A glutamate, exposed on a helix beside a patch of tyrosines and aliphatic side chains, marked the site on Mini-ribonuclease 3 from Eubacteriales against which a nanobody was designed. All structures and outcomes described here were predicted by a model, and none was measured.

Target sequence: MDVKKMNTTALAYIGDAVYEVYVRKYVLEQNSVDVNKQNKLAVKFVRAEGQALAVKKMMESLPDHELSLVKRARNRKITSKPQHADPVTYKLATAFEALIGYLYLSEDRQRLEEVISQAMELIDKAEINQVRKKL

Starting nanobody: QVQLVESGGALVQPGGSLRLSCAASGFTYRIPWMRWYRQAPGKEREWVAGIAISNGFTSYEDSVEGRFTISRDDARNTVYLQMNSLKPEDTAVYYCAAIVWESGLGIKFYWGQGTQVTVSS

Predicted complex (target, then binder):
């Protein structure tokens, strides 16, 4: 199967699940017996706003083949976005998930871990700054 | 097993500069994610700067952005913190952390022993 030619919706489908596994690994290490704190931490990484922030910042430094994939996924026409979702945020979040799905299916584990680490660093440390910048 | 050793902490005057080093050993591959933290007396340990390995992508706490620069030497498995325009409030023990994705256990933080930075007249 040529992963570079796969439909970006299919890549985002698998990428969503893969990213969730990594997020849960991080949340478990941050280890609070408080279920509410675990849930809040997980949500900030998996919500569309966090994913969109991460991929937007990462686009500045992605190698050409990854950047092409992200742009293709971002530019896909949306005809049925989730209710109340900002279209730009939704498209970017889908592009992020497509990148994760691409790296997973390409079996490039080192690159996948690097991209996820980069994304989670941005999201983990942006919660206050992102709110302030938007305000 | 990953072991981290910080060095470079010293006493400096306000406005001075220091370069901290964090040497990692025991890794068989490039560490994907590293951070500097600091802990001032009577306070909780706080994040200062981070670096993800693949593109040299860096992040900084607001009060150090523009003054501190995190960088790394992949050949030596060493991360650096260049600290310029130091202020008394930068006084702390500085710790490096390696953040590693591990099979079966998820993610682990490996910590160094810390190096003391003191900024005073």
């Amino acid at each position: 199967m040529d992963v570079k030619k796969m439909n970006t919706t299919a890549l985002a489908y698998i990428g969503d699940a893969v990213y969730e596994v990594y997020v849960r690994k991080y949340v478990l290490e941050q280890n609070s017996v408080d279920v509410n704190k675990q849930n809040k931490l997980a949500v900030k990484f998996v919500r569309a706003e966090g994913q969109a922030l991460a991929v937007k910042k990462m686009m500045e430094s992605l190698p050409d083949h990854e950047l092409s994939l992200v742009k293709r996924a971002r530019n896909r026409k949306i005809t049925s976005k989730p209710q109340h979702a900002d279209p730009v945020t939704y498209k970017l979040a889908t592009a992020f998930e497509a990148l994760i799905g691409y790296l997973y299916l390409s079996e490039d584990r080192q690159r996948l871990e690097e991209v996820i680490s980069q994304a989670m660093e941005l999201i983990d440390k942006a919660e206050i700054n992102q709110v302030r910048k938007k305000l | 097993q990953v072991q981290l050793v910080e060095s470079g902490g010293a006493l400096v005057q306000p406005g001075g500069s220091l370069r901290l080093s964090c040497a990692a050993s025991g890794f068989t591959y490039r560490i994907p994610w590293m951070r500097w933290y600091r802990q001032a007396p009577g306070k909780e340990r706080e994040w200062v700067a981070g670096i993800a390995i693949s593109n040299g992508f860096t992040s900084y706490e607001d009060s150090v952005e523009g003054r501190f620069t995190i960088s790394r030497d992949d050949a030596r498995n060493t991360v650096y913190l260049q600290m310029n325009s130091l202020k008394p409030e930068d006084t702390a023990v500085y710790y490096c952390a390696a953040i590693v994705w591990e099979s079966g256990l998820g993610i682990k933080f490996y910590w160094g022993q810390g190096t003391q930075v003191t900024v005073s007249s």

Numbering ran sequentially along each chain, not by an antibody scheme. The glutamate, target E121, initially took a hydrogen bond from binder W33 and a salt bridge from binder R35. CDR2 lay along the same helix, while CDR3 covered target Y22 and Y26. Each candidate was compared with the parent sequence, the best design up to that point.

W33→L, in CDR1, came out behind in the prediction. The tryptophan had rested against target Y26, S117, M120 and E121. Leucine offered less surface and no side-chain donor, which may explain why the complex could no longer be modelled reliably.

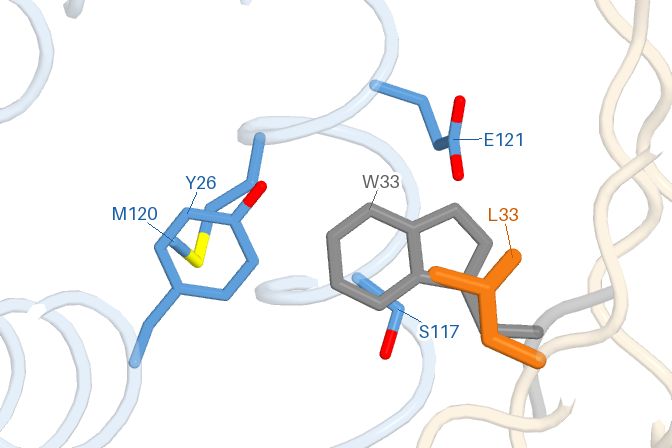
W33→L, with the old side chain gray, the new one orange, and target Y26, S117, M120 and E121 blue. These views use one predicted model apiece and draw its polar contacts as dashes; the text goes by what most predictions agree on, which may be fewer bonds.

W33→L/A52→V/I107→L/F109→L came out ahead and became the parent sequence. L33 touched only target E121, but V52 in CDR2 reached target S117 as well as Q118. In CDR3, L107 added target E29 to K25 and Y26, while L109 kept E29 and released Y26, which binder I99 now met. Since W33→L had hurt alone, the other substitutions apparently compensated, though none could be credited individually.

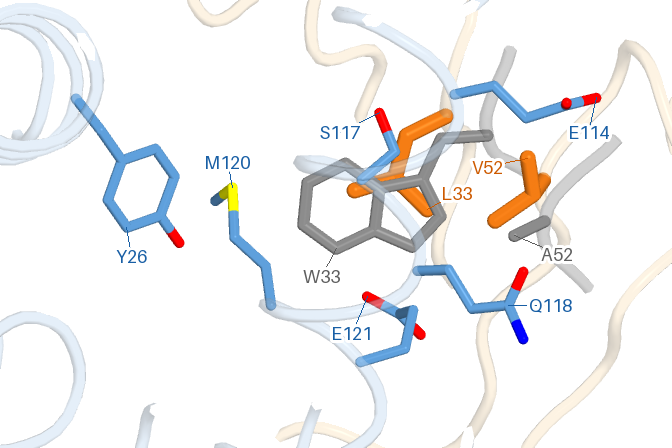
W33→L/A52→V beside target Y26, S117, Q118 and E121.

L33→Y/R35→A/S59→K/L105→E was predicted to be very harmful, and no dependable binding mode emerged. Alanine could not reproduce the arginine's salt bridges to target E121 and D124 or its hydrogen bond to Y26. The candidate also replaced two other partners of E121, binder L33 and S59, so disruption around that carboxylate was a plausible cause.

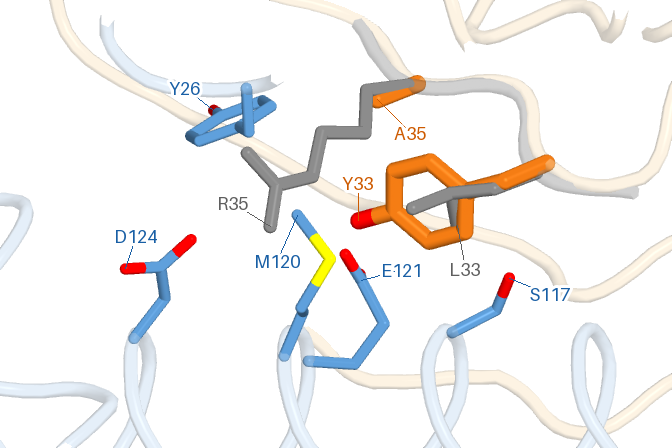
R35→A/L33→Y, laid onto the parent's pose, with target Y26, E121 and D124.

P32→T/V52→K/L107→S/L109→H fell far behind. The valine had lain against target S117 and Q118, and the leucines had together covered target K25, Y26 and E29. Polar replacements probably packed less well there, although the nanobody's placement was too uncertain to tell.

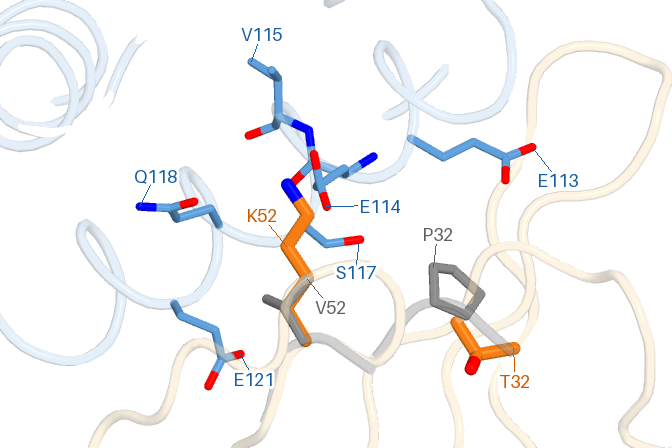
V52→K/P32→T, superimposed on the parent's pose, near target E113, S117 and Q118.

K108→R, in CDR3, was predicted to be harmless but no improvement. The lysine had only grazed target E29, whereas arginine formed a salt bridge with it. Surface ion pairs often repay little more than the cost of shedding water, perhaps the case here. The substitution was not kept.

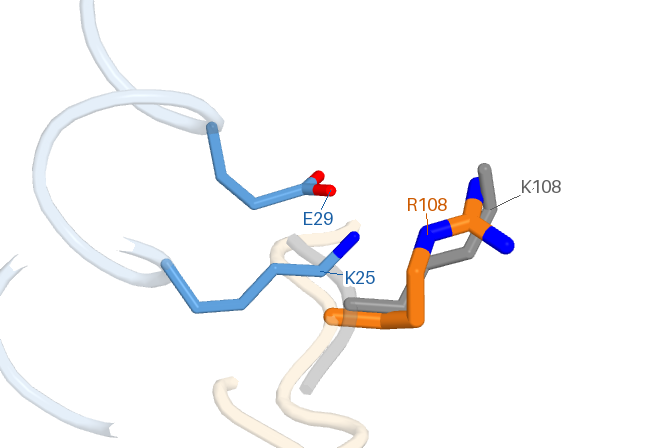
K108→R with target K25 and E29.

F57→T/L105→S/G106→M/K108→E was expected to hurt badly, and left the bound orientation unresolved. It removed a CDR2 ring from target Q118 and L122, altered two CDR3 residues beside target K25, and introduced a negative charge near target E29. Any of these could have contributed.

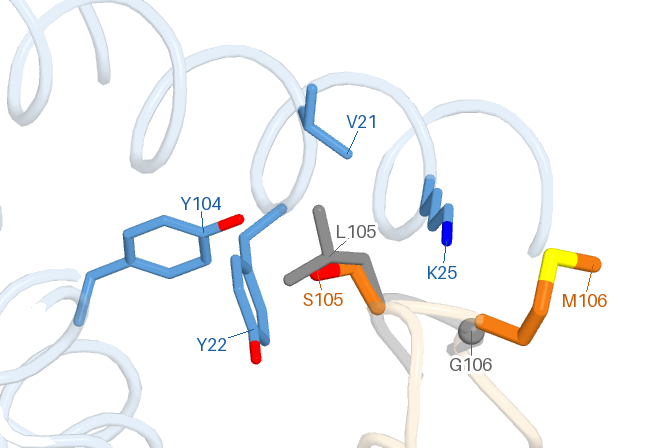
L105→S/G106→M near target V21, Y22, K25 and Y104.

With S103→R the prediction stayed about level, and the parent sequence was retained. This CDR3 serine had no lasting partner, and arginine merely brushed target R109, suggesting a peripheral position. A new salt bridge between binder D62 and target K125 brought no evident benefit.

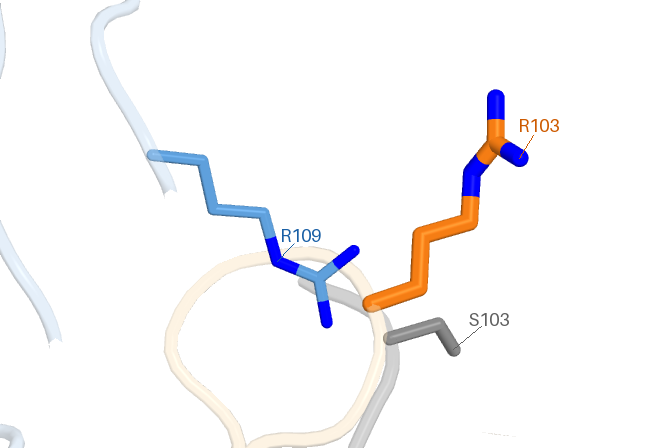
S103→R beside target R109.

N55→R came out far behind. The CDR2 asparagine had leaned on target E114 and hydrogen-bonded to Q118. Arginine might have paired with the glutamate, yet no trustworthy complex was obtained, so a short polar side chain perhaps suited this spot better than a long, oppositely charged one.

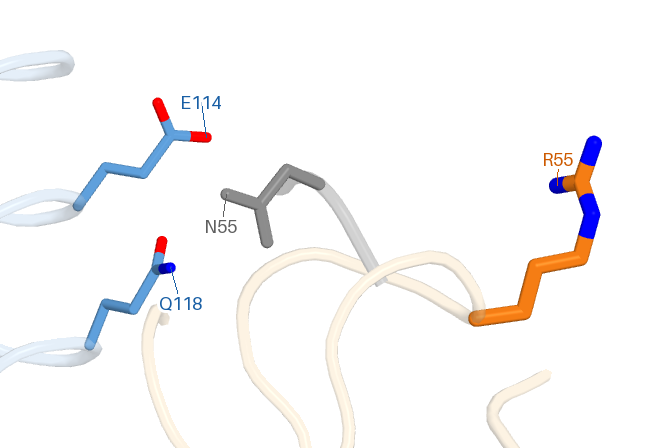
N55→R, placed on the parent's pose, with target E114 and Q118.

F57→S was predicted to be strongly harmful. Phenylalanine had covered target Q118 and L122, and with serine the nanobody found no convincing placement. A small hydroxyl side chain presumably could not replace that broad nonpolar face.

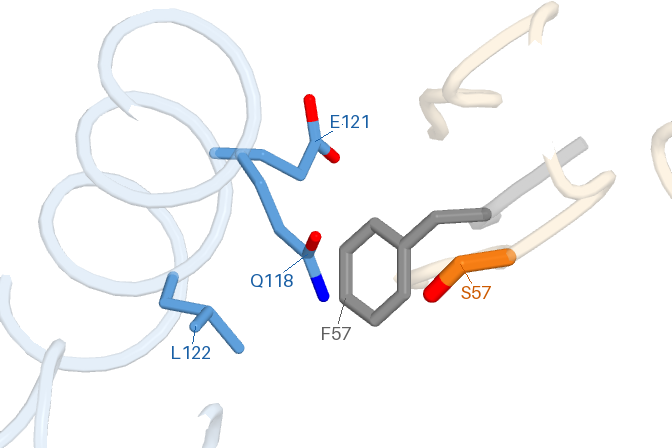
F57→S opposite target Q118, E121 and L122.

W101→F, in CDR3, was expected to help greatly and was carried into the parent sequence. Phenylalanine kept the contacts with target Y22, E113 and I116 but gave up M120. Elsewhere, binder P32 met target E113, binder S54 met target E114, and the backbone of binder G50 hydrogen-bonded to target E121. Hydrogen bonds from binder N55 and L105 were lost, as was the contact of binder L107 with target E29. The smaller ring may have let the nanobody settle more favorably along the helix.

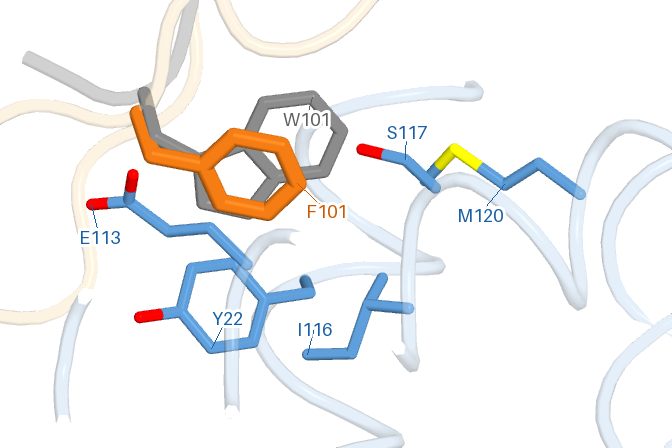
W101→F among target Y22, E113, I116 and M120.

R35→N/G50→K/L107→H/K108→Y dropped far behind this parent sequence, without a credible bound arrangement. It removed the arginine that bridged target E121 and D124, added bulk where the binder's backbone approached E121, and replaced a leucine lying on target Y22, K25 and Y26. These effects could not be separated.

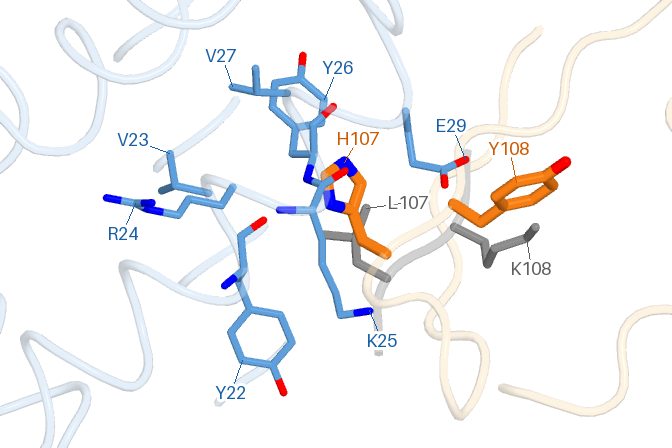
L107→H/K108→Y, overlaid on the parent's pose, with target Y22, K25, Y26 and E29.

F57→T was expected to hurt. The ring had by now spanned target Q118, E121 and L122, whereas threonine scarcely reached Q118. As with serine, lost packing was the likely reason.

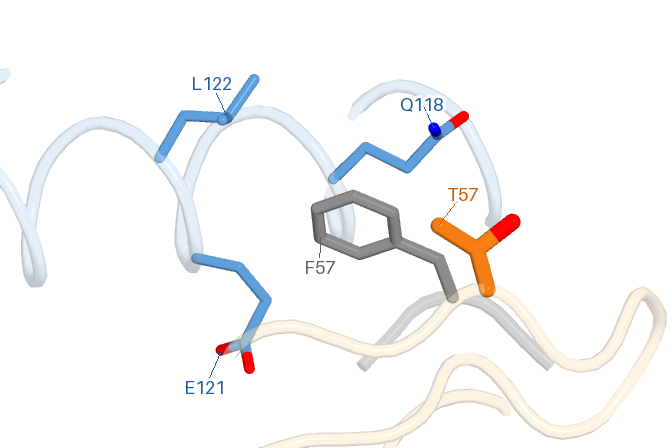
F57→T with target Q118, E121 and L122.

For S59→H, in CDR2, the predicted harm was large. Serine had hydrogen-bonded to target E121. Histidine bonded to that residue's backbone and pressed against target E121, L122 and K125, but binder P32, W47 and G50 lost their contacts with target E113, I128 and E121, respectively. The bulkier ring seemed to gain local contact by unseating other parts of the interface.

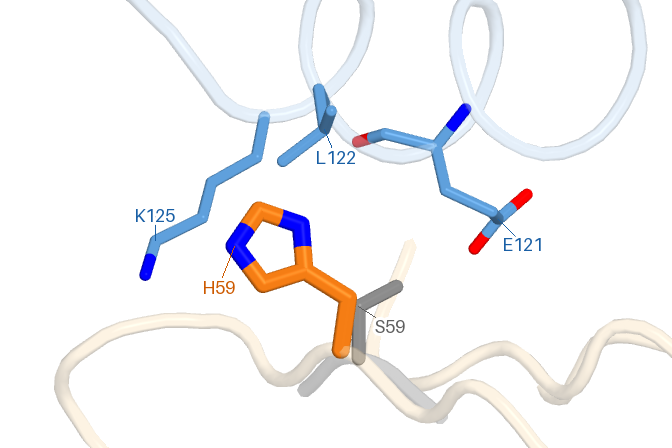
S59→H next to target E121, L122 and K125.

L107→D came out far behind in the prediction. Aspartate stayed against target K25 but left Y22 and Y26, and binder F101 and L105 parted from target I116 and V21. The bond from binder G50 to target E121 also disappeared. A carboxylate was probably too short and too strongly hydrated for this aromatic patch.

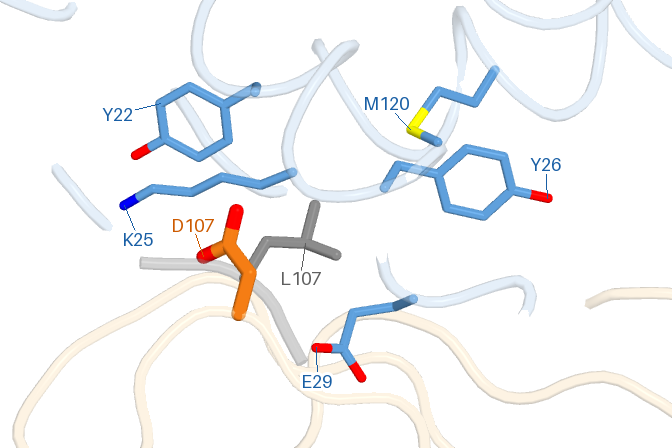
L107→D facing target Y22, K25 and Y26.

N55→Y/F57→L/F101→M/K108→N was expected to hurt severely. It replaced both the ring on target L122 and the ring on target Y22 and I116, and enlarged the residue beside target E114. With no reliable geometry for the complex, the blame could not be divided.

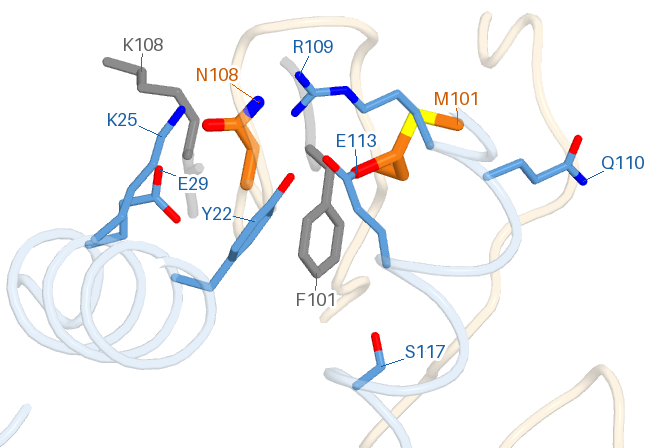
F101→M/K108→N near target Y22, K25, E29 and E113.

The best design overall carried W33→L/A52→V/W101→F/I107→L/F109→L. It came out far ahead of the starting nanobody, although its interface was predicted with only moderate confidence.

Final nanobody: QVQLVESGGALVQPGGSLRLSCAASGFTYRIPLMRWYRQAPGKEREWVAGIVISNGFTSYEDSVEGRFTISRDDARNTVYLQMNSLKPEDTAVYYCAAIVFESGLGLKLYWGQGTQVTVSS

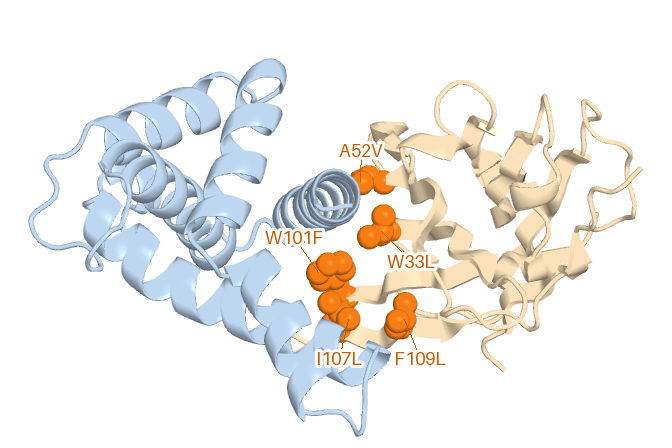
The final complex, with the target pale blue, the binder pale orange, and side chains that differ from the start as orange spheres.

Taken together, the predictions favored a binder that surrounded target E121 with polar partners and packed nonpolar side chains on either side. The polar partners were binder R35, which also paired with target D124, the small S59 and the backbone of G50, though only S59 was tested alone. On one side, target Q118 and L122 were best covered by an aromatic ring at binder position 57, with the compact V52 and N55 nearby. On the other, target Y22, Y26 and I116 favored hydrophobic residues of moderate size: phenylalanine rather than tryptophan at binder position 101, and leucine at 107. The changes to avoid in the binder were small polar residues at 57, aspartate at 107, histidine at 59 and arginine at 55, while arginine at the peripheral positions 103 and 108 offered no predicted gain.